# Mutating an antibody against an MbtH-like protein

The target is an MbtH-like domain-containing protein.

Target sequence: MTSVFDRDDIQFQVVVNHEEQYSIWPDYKAIPNGWRAVGKSGLKKDCLAYIDEVWTDMRPLSLRQQMAEAAAQ

Starting antibody Fv, with heavy (HC) and light (LC) chains each numbered sequentially: VH: QVQLKQSGPGLVQPGGSLSITCTVSGFKITLYGFHWVRQSPGKGLEWLGVIFHLGETFYNTPFTSRLSINKDNSKSQVFFKMNSLQSNDTAIYYCARSSLWSPRVLEYWGQGTLVTVSA VL: DIQMTQSPVILSVSPGERVSFSCRASQSIDKKLHWYQQRTNGSPRLLIKYASTLQSGIPSRFSGSGSGTDFTLSINSVESEDIADYYCQQSDDDVLTFGAGTKLELK

Here is the predicted structure of the unmutated complex.
Amino acid sequence: MTSVFDRDDIQFQVVVNHEEQYSIWPDYKAIPNGWRAVGKSGLKKDCLAYIDEVWTDMRPLSLRQQMAEAAAQ
Amino acid sequence: QVQLKQSGPGLVQPGGSLSITCTVSGFKITLYGFHWVRQSPGKGLEWLGVIFHLGETFYNTPFTSRLSINKDNSKSQVFFKMNSLQSNDTAIYYCARSSLWSPRVLEYWGQGTLVTVSA
Amino acid sequence: DIQMTQSPVILSVSPGERVSFSCRASQSIDKKLHWYQQRTNGSPRLLIKYASTLQSGIPSRFSGSGSGTDFTLSINSVESEDIADYYCQQSDDDVLTFGAGTKLELK
């Protein structure tokens, strides 16, 4: 089970949840509930590098919306 | 700065339940796994189980019937629950982080939670 | 489960001396062996991963070697802050196991 994430030689895909938090998943396995593919695939290092580029605000979406609502008042 | 902060110490009656919350900060929680390890004079460091980055769990065999690990990604919290504690469950309980690069290496540890099971 | 045996139980050395810690696995674990330091009243701290890779932020006086079943952690010049217990941990199995530890003390 855990050995697939030890590997640097298999294909992964980048996935995102509804809080706009990112992760990776093997490209051949069904994506767990609550996650969807973003269309980026590659080796583990390529997928993690992509996440570093696109996920720049660590706050979950629900918190960002809450803070935006407070600032508009 | 990477932090894993555990809820405070517990006194548990025999047969009771233990709940510990590990609140984490300084990193992207969905890229990491979280392990639970306990330490006692009798058994030293003992690995209890793991919750992987997307929520899959694996428990050490003696604990499968009474251990539950969960997390809430949006609150940056990892939850440990163990039922049916006895005196030999007295220990310091730790949460620890592992990365996707090294999913079975325990890179950063919480401060520990002392749990005492008394008659 | 893979059993990890650490020796000796206690190491007593003078400041500035080189010290080595031994860890043996009950079966080959390749280089899937990691070392932790635990100071009194502290949590474990990762020192070395995969037998020889120094964790970021760990002083270069720490080094590790070995493969298969026999592993060594070394401190090339012991300092007073190195007084601690040292543990090895294998990650070759799905169930992780630790050695019983070696206590380092200064004379």

Every structure and binding effect described here was predicted by computation, not measured.

1. The starting antibody was the first template, the design to beat. HC W101R replaced a CDR-H3 tryptophan that lay against target K44, K45 and L48. The candidate ranked better and became the template. R101 only grazed those residues, while HC L31 gained contact with target W55, HC F52 with target F5 and HC L54 with target S23; HC L100 left target F5. Removing the rigid ring may have let the neighboring loops settle, since arginine's charge offers no obvious benefit beside lysines.

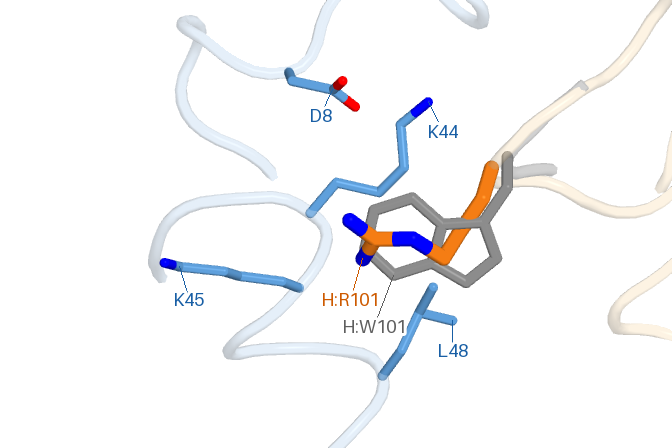
HC W101R near target K44, K45 and L48, with the old side chain gray, the new one orange and target residues blue. Each close-up shows one of several predicted models, with close polar atoms joined by dashes; the description keeps to bonds found in a majority of the models.

2. HC L31Y/F52Y/P103K touched all three heavy-chain CDRs. L31 had packed against target S23, I51 and W55, F52 against target T2 and F5, and P103 against target F5 and D6. This combination ranked far worse and was dropped. No reliable binding pose emerged, so neither new contacts nor a single culprit could be identified.

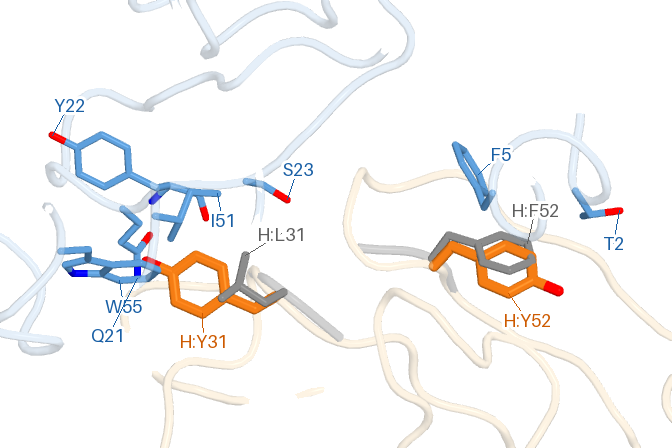
HC L31Y and F52Y, overlaid on the template's pose, near target T2, F5, S23, I51 and W55.

3. HC L31I moved the branch point of the CDR-H1 leucine that met target S23, I51 and W55. It ranked worse, and leucine stayed. Isoleucine retained only target S23, although HC E56 picked up target F5. Branching nearer the backbone probably gave the wrong shape for reaching the hydrophobic I51 and W55.

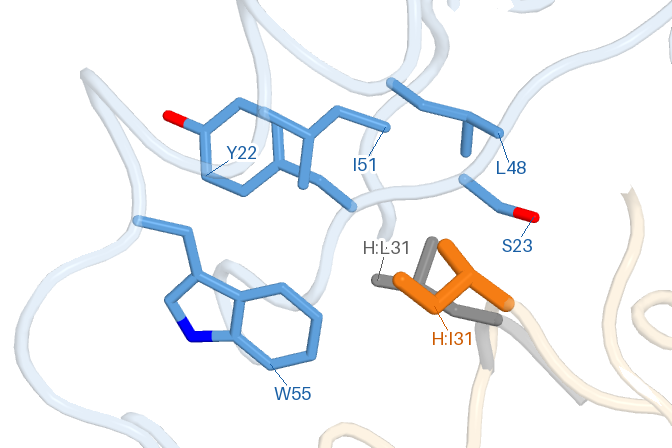
HC L31I beside target S23, I51 and W55.

4. HC G33F added a ring at a CDR-H1 glycine that had no consistent target contact. Ranking better, this candidate became the template. F33 packed against target F5, and HC H53 gained target W25, while HC L54 lost target S23. A substantial hydrophobic side chain may have filled empty space or steadied the loop, whether or not the ring contact itself mattered.

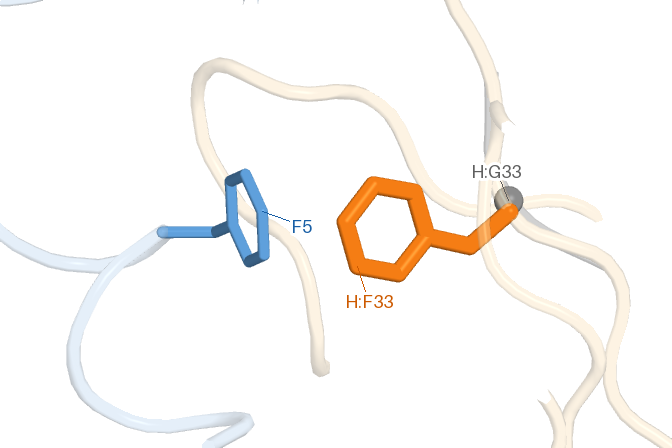
HC G33F with target F5.

5. HC K28H replaced a CDR-H1 lysine that rested on target W55 and M58 and hydrogen-bonded to the W55 backbone. The candidate ranked worse and was set aside. Histidine preserved the packing but not the hydrogen bond, probably because it lacks lysine's long, flexible reach.

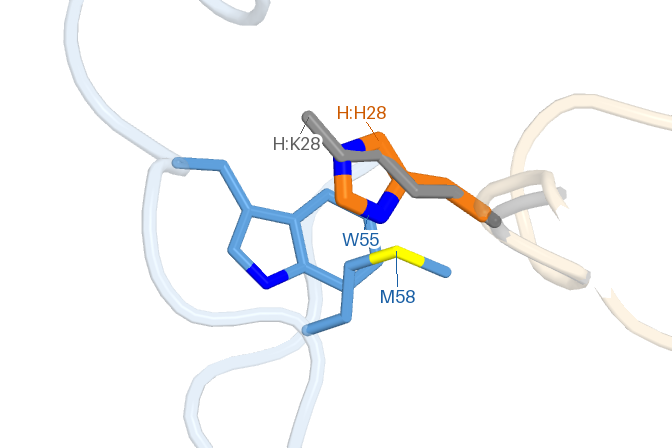
HC K28H next to target W55 and M58.

6. In HC L31V/F33L/L54D, the old contacts were L31 with target S23, I51 and W55, F33 with target F5, and L54 in CDR-H2 with target W25, P32 and W35. The result ranked far worse, leaving the template in place. V31 merely brushed the target, L33 made no lasting contact, and D54 kept only target W25. HC K28 lost its hydrogen bond, while HC F27 gained target M58, R59 and P60. Reduced hydrophobic packing and a charge on a nonpolar patch were plausible causes, but their shares could not be separated.

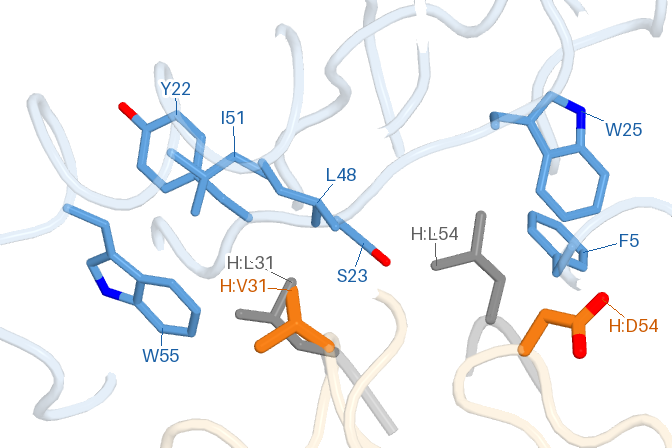
HC L54D and L31V among target S23, W25, I51 and W55.

7. HC R104S exchanged a CDR-H3 arginine that formed a salt bridge with target D6. It ranked worse, so arginine was retained. The short, neutral serine hardly reached target M1 and D6, and losing the charge pair was the likely cost. Farther away, HC K28 again lost its hydrogen bond as HC F27 met target M58, R59 and P60.

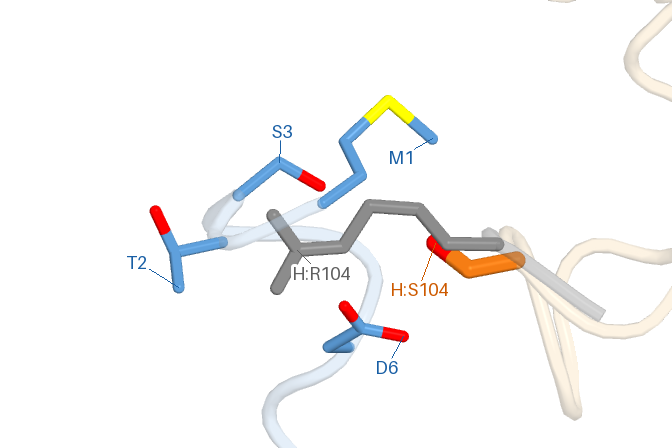
HC R104S near target M1, T2, S3 and D6.

8. HC L31G removed the side chain that contacted target S23, I51 and W55. This candidate ranked far worse and was discarded. It could not be placed on the target with confidence, suggesting that the leucine helped anchor the whole interface.

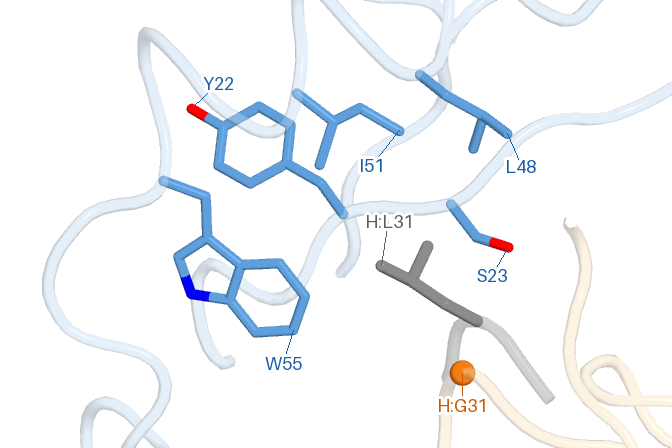
HC L31G with target S23, I51 and W55.

9. HC F33I substituted an aliphatic side chain for the ring touching target F5. The ranking was about the same, and the template kept phenylalanine. I33 had no persistent target contact, and HC H53 let go of target W25. Those contacts therefore seemed dispensable, and the earlier gain over glycine may have come from bulk that supported the loop.

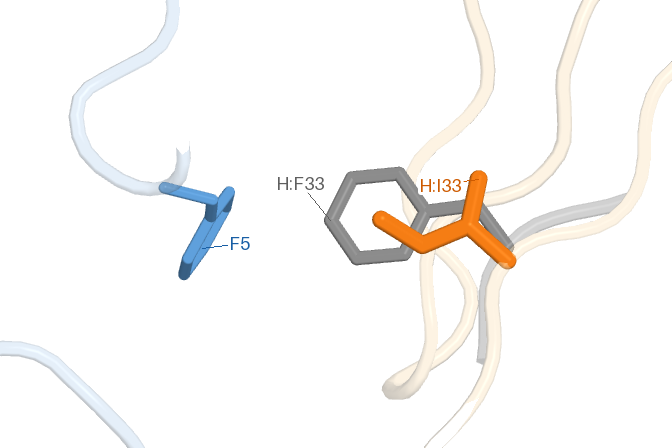
HC F33I with target F5.

10. HC E56M altered a CDR-H2 glutamate that only skimmed target M1 and W25. The candidate ranked worse and was not adopted. Methionine packed against target W25, but HC K28 lost its hydrogen bond and HC F27 moved against target M58, R59 and P60. That rearrangement, or the missing negative charge, may have outweighed the added packing.

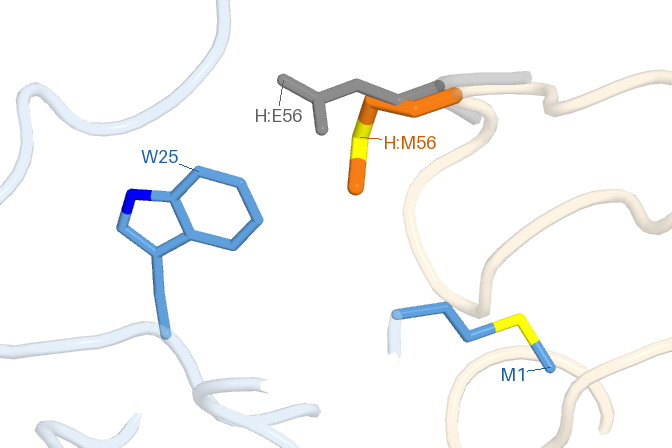
HC E56M beside target M1 and W25.

11. HC L31F enlarged the leucine lying against target S23, I51 and W55. It ranked far worse, and the template stood. Phenylalanine kept those partners and added target L48, yet the hydrogen bonds from HC K28 to target W55 and from HC L100 to target K44 disappeared, along with the contact between HC F52 and target F5. The ring probably overfilled the site and displaced its neighbors.

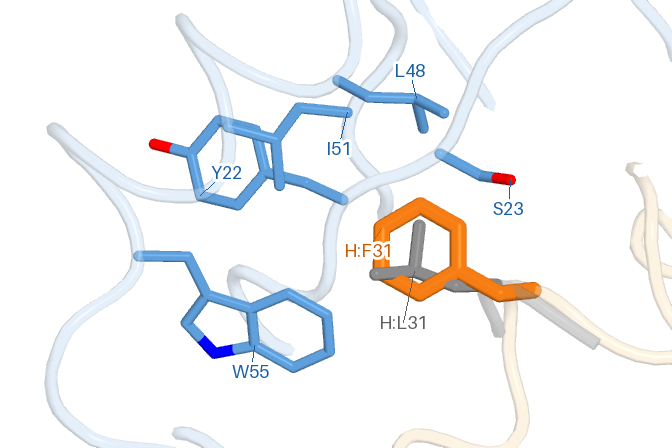
HC L31F among target S23, L48, I51 and W55.

12. HC L54F put a ring where leucine touched target W25, P32 and W35. Because it ranked worse, leucine remained. F54 extended the contacts to target V15 and S23, but HC H53 lost target W25, HC P103 lost target F5, and HC K28 lost its hydrogen bond. Extra bulk apparently improved local coverage at the expense of the fit elsewhere.

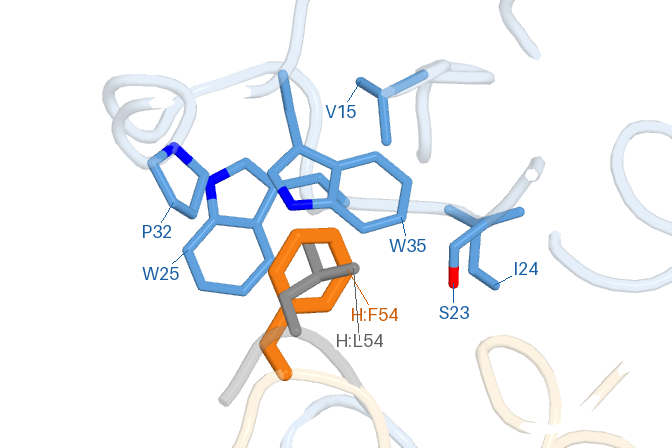
HC L54F with target V15, S23, W25, P32 and W35.

13. HC H53N/E56D/P103V changed CDR-H2 and CDR-H3 together. H53 had packed against target F5 and W25 and hydrogen-bonded to the target I24 backbone, E56 had grazed target M1 and W25, and P103 had touched target F5 and D6. The candidate ranked better and took over as the template. N53 gave up W25 but kept the other interactions and added a hydrogen bond to target S23, while D56 remained peripheral. V103 packed against target T2 and F5 and made a backbone hydrogen bond to target D6, plausibly using the amide hydrogen that proline lacks. HC L54 also reached target V15. The new hydrogen bonds may explain the gain, though no mutation was tested alone.

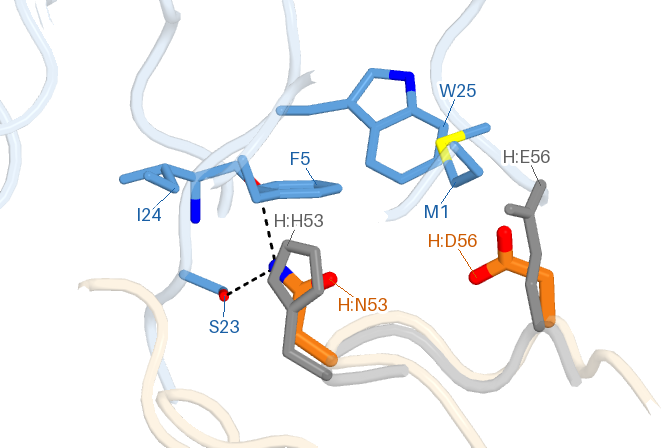
HC H53N and E56D near target M1, F5, S23, I24 and W25.

14. HC S98A removed a hydroxyl from a CDR-H3 residue with no regular target contact. It ranked about level with the template and was not kept. Alanine also stayed clear of the target. LC D94 gained packing and a hydrogen bond with target M1, while HC N53 and L100 lost target F5, shifts that may have been minor or offset each other.

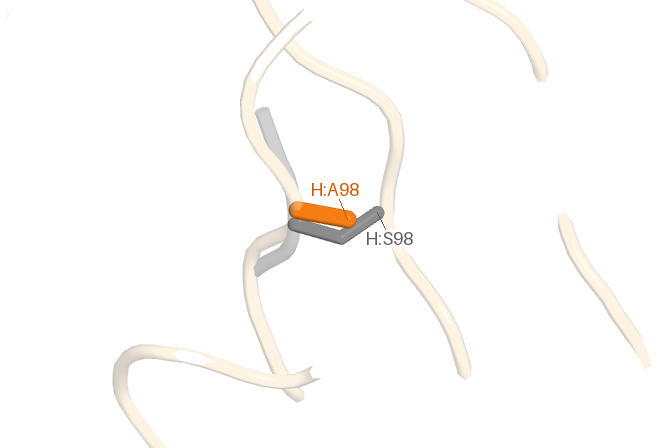
HC S98A, with no target residue close enough to be drawn.

15. HC F52M/R104K came with LC D93S in CDR-L3. In the current template, HC F52 touched target M1 and T2, HC R104 lay against target T2 and S3 with a hydrogen bond to T2, and LC D93 had no stable contact. The ranking was essentially unchanged, so the template was too. HC M52 kept target T2, HC K104 kept its packing and hydrogen-bonded to target S3 instead, and LC S93 remained unengaged. Preserving hydrophobicity at HC 52 and positive charge at HC 104 probably sufficed, although opposing effects could have cancelled.

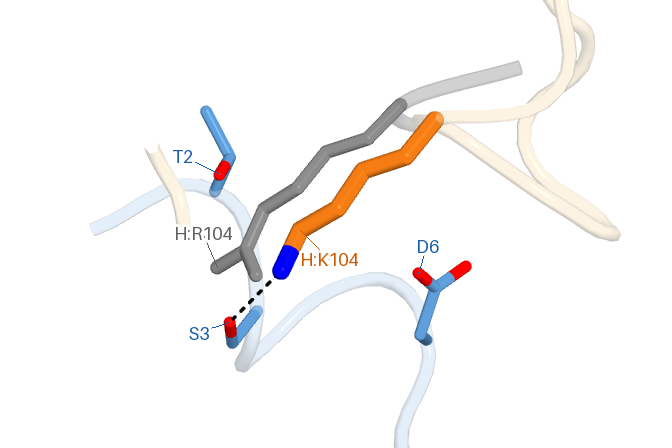
HC R104K near target T2, S3 and D6.

16. HC K28V/T30N/V103N replaced three hydrogen-bonding residues. K28 had bonded to the target W55 backbone and V103 to target D6, while T30, in CDR-H1, had bonded to target Y22 and S23 and packed against target Q21 and W35. This candidate ranked far worse and was rejected. V28 still touched target W55 and M58 but lost its bond, N30 traded the Y22 bond for one to target Q21, and N103 retained only target F5. HC L31 also lost target I51, and framework residues HC N73 and S74 lost target Q21 and E19, respectively. The combined losses probably loosened the interface, with no single mutation identifiable as the cause.

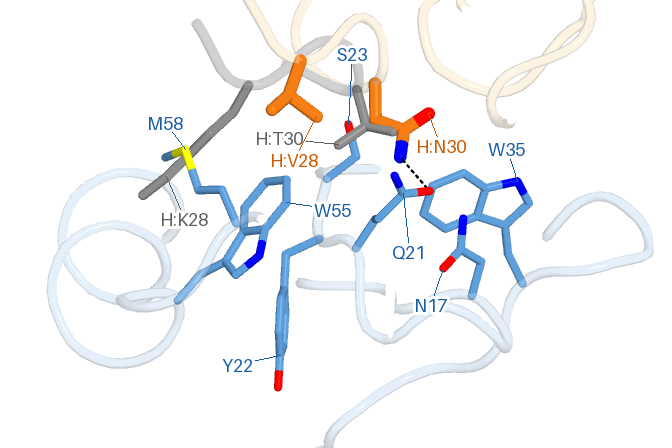
HC T30N and K28V near target Q21, Y22, S23, W35, W55 and M58.

The best design overall was candidate 13, carrying HC G33F/H53N/E56D/W101R/P103V. It ranked far better than the starting antibody and had a confidently predicted interface.

Final sequence: VH: QVQLKQSGPGLVQPGGSLSITCTVSGFKITLYFFHWVRQSPGKGLEWLGVIFNLGDTFYNTPFTSRLSINKDNSKSQVFFKMNSLQSNDTAIYYCARSSLRSVRVLEYWGQGTLVTVSA VL: DIQMTQSPVILSVSPGERVSFSCRASQSIDKKLHWYQQRTNGSPRLLIKYASTLQSGIPSRFSGSGSGTDFTLSINSVESEDIADYYCQQSDDDVLTFGAGTKLELK

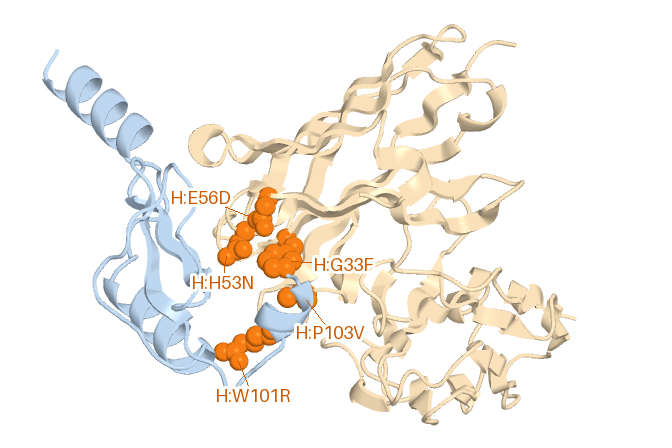
The final complex, with the target pale blue, the antibody pale orange and side chains that differ from the start shown as orange spheres.

For this target, the predictions favored an interface carried mainly by the heavy chain, with closely fitted hydrophobic residues among hydrogen bonds. Leucine suited HC 31, against target S23, I51 and W55, and HC 54, against target V15, W25, P32 and W35. HC 33 did well with phenylalanine or isoleucine, and HC 101 did better with arginine than tryptophan.

The favored polar network linked HC K28, T30, N53 and L100 to the target backbone at W55, Y22, I24 and K44, respectively. Near the target's N-terminus, the predictions favored a long, positive side chain at HC 104 and, as a set, HC N53, D56 and V103. They argued against shrinking, reshaping or enlarging HC L31, placing phenylalanine at HC 54 or methionine at HC 56, and gaining extra packing at the cost of established hydrogen bonds.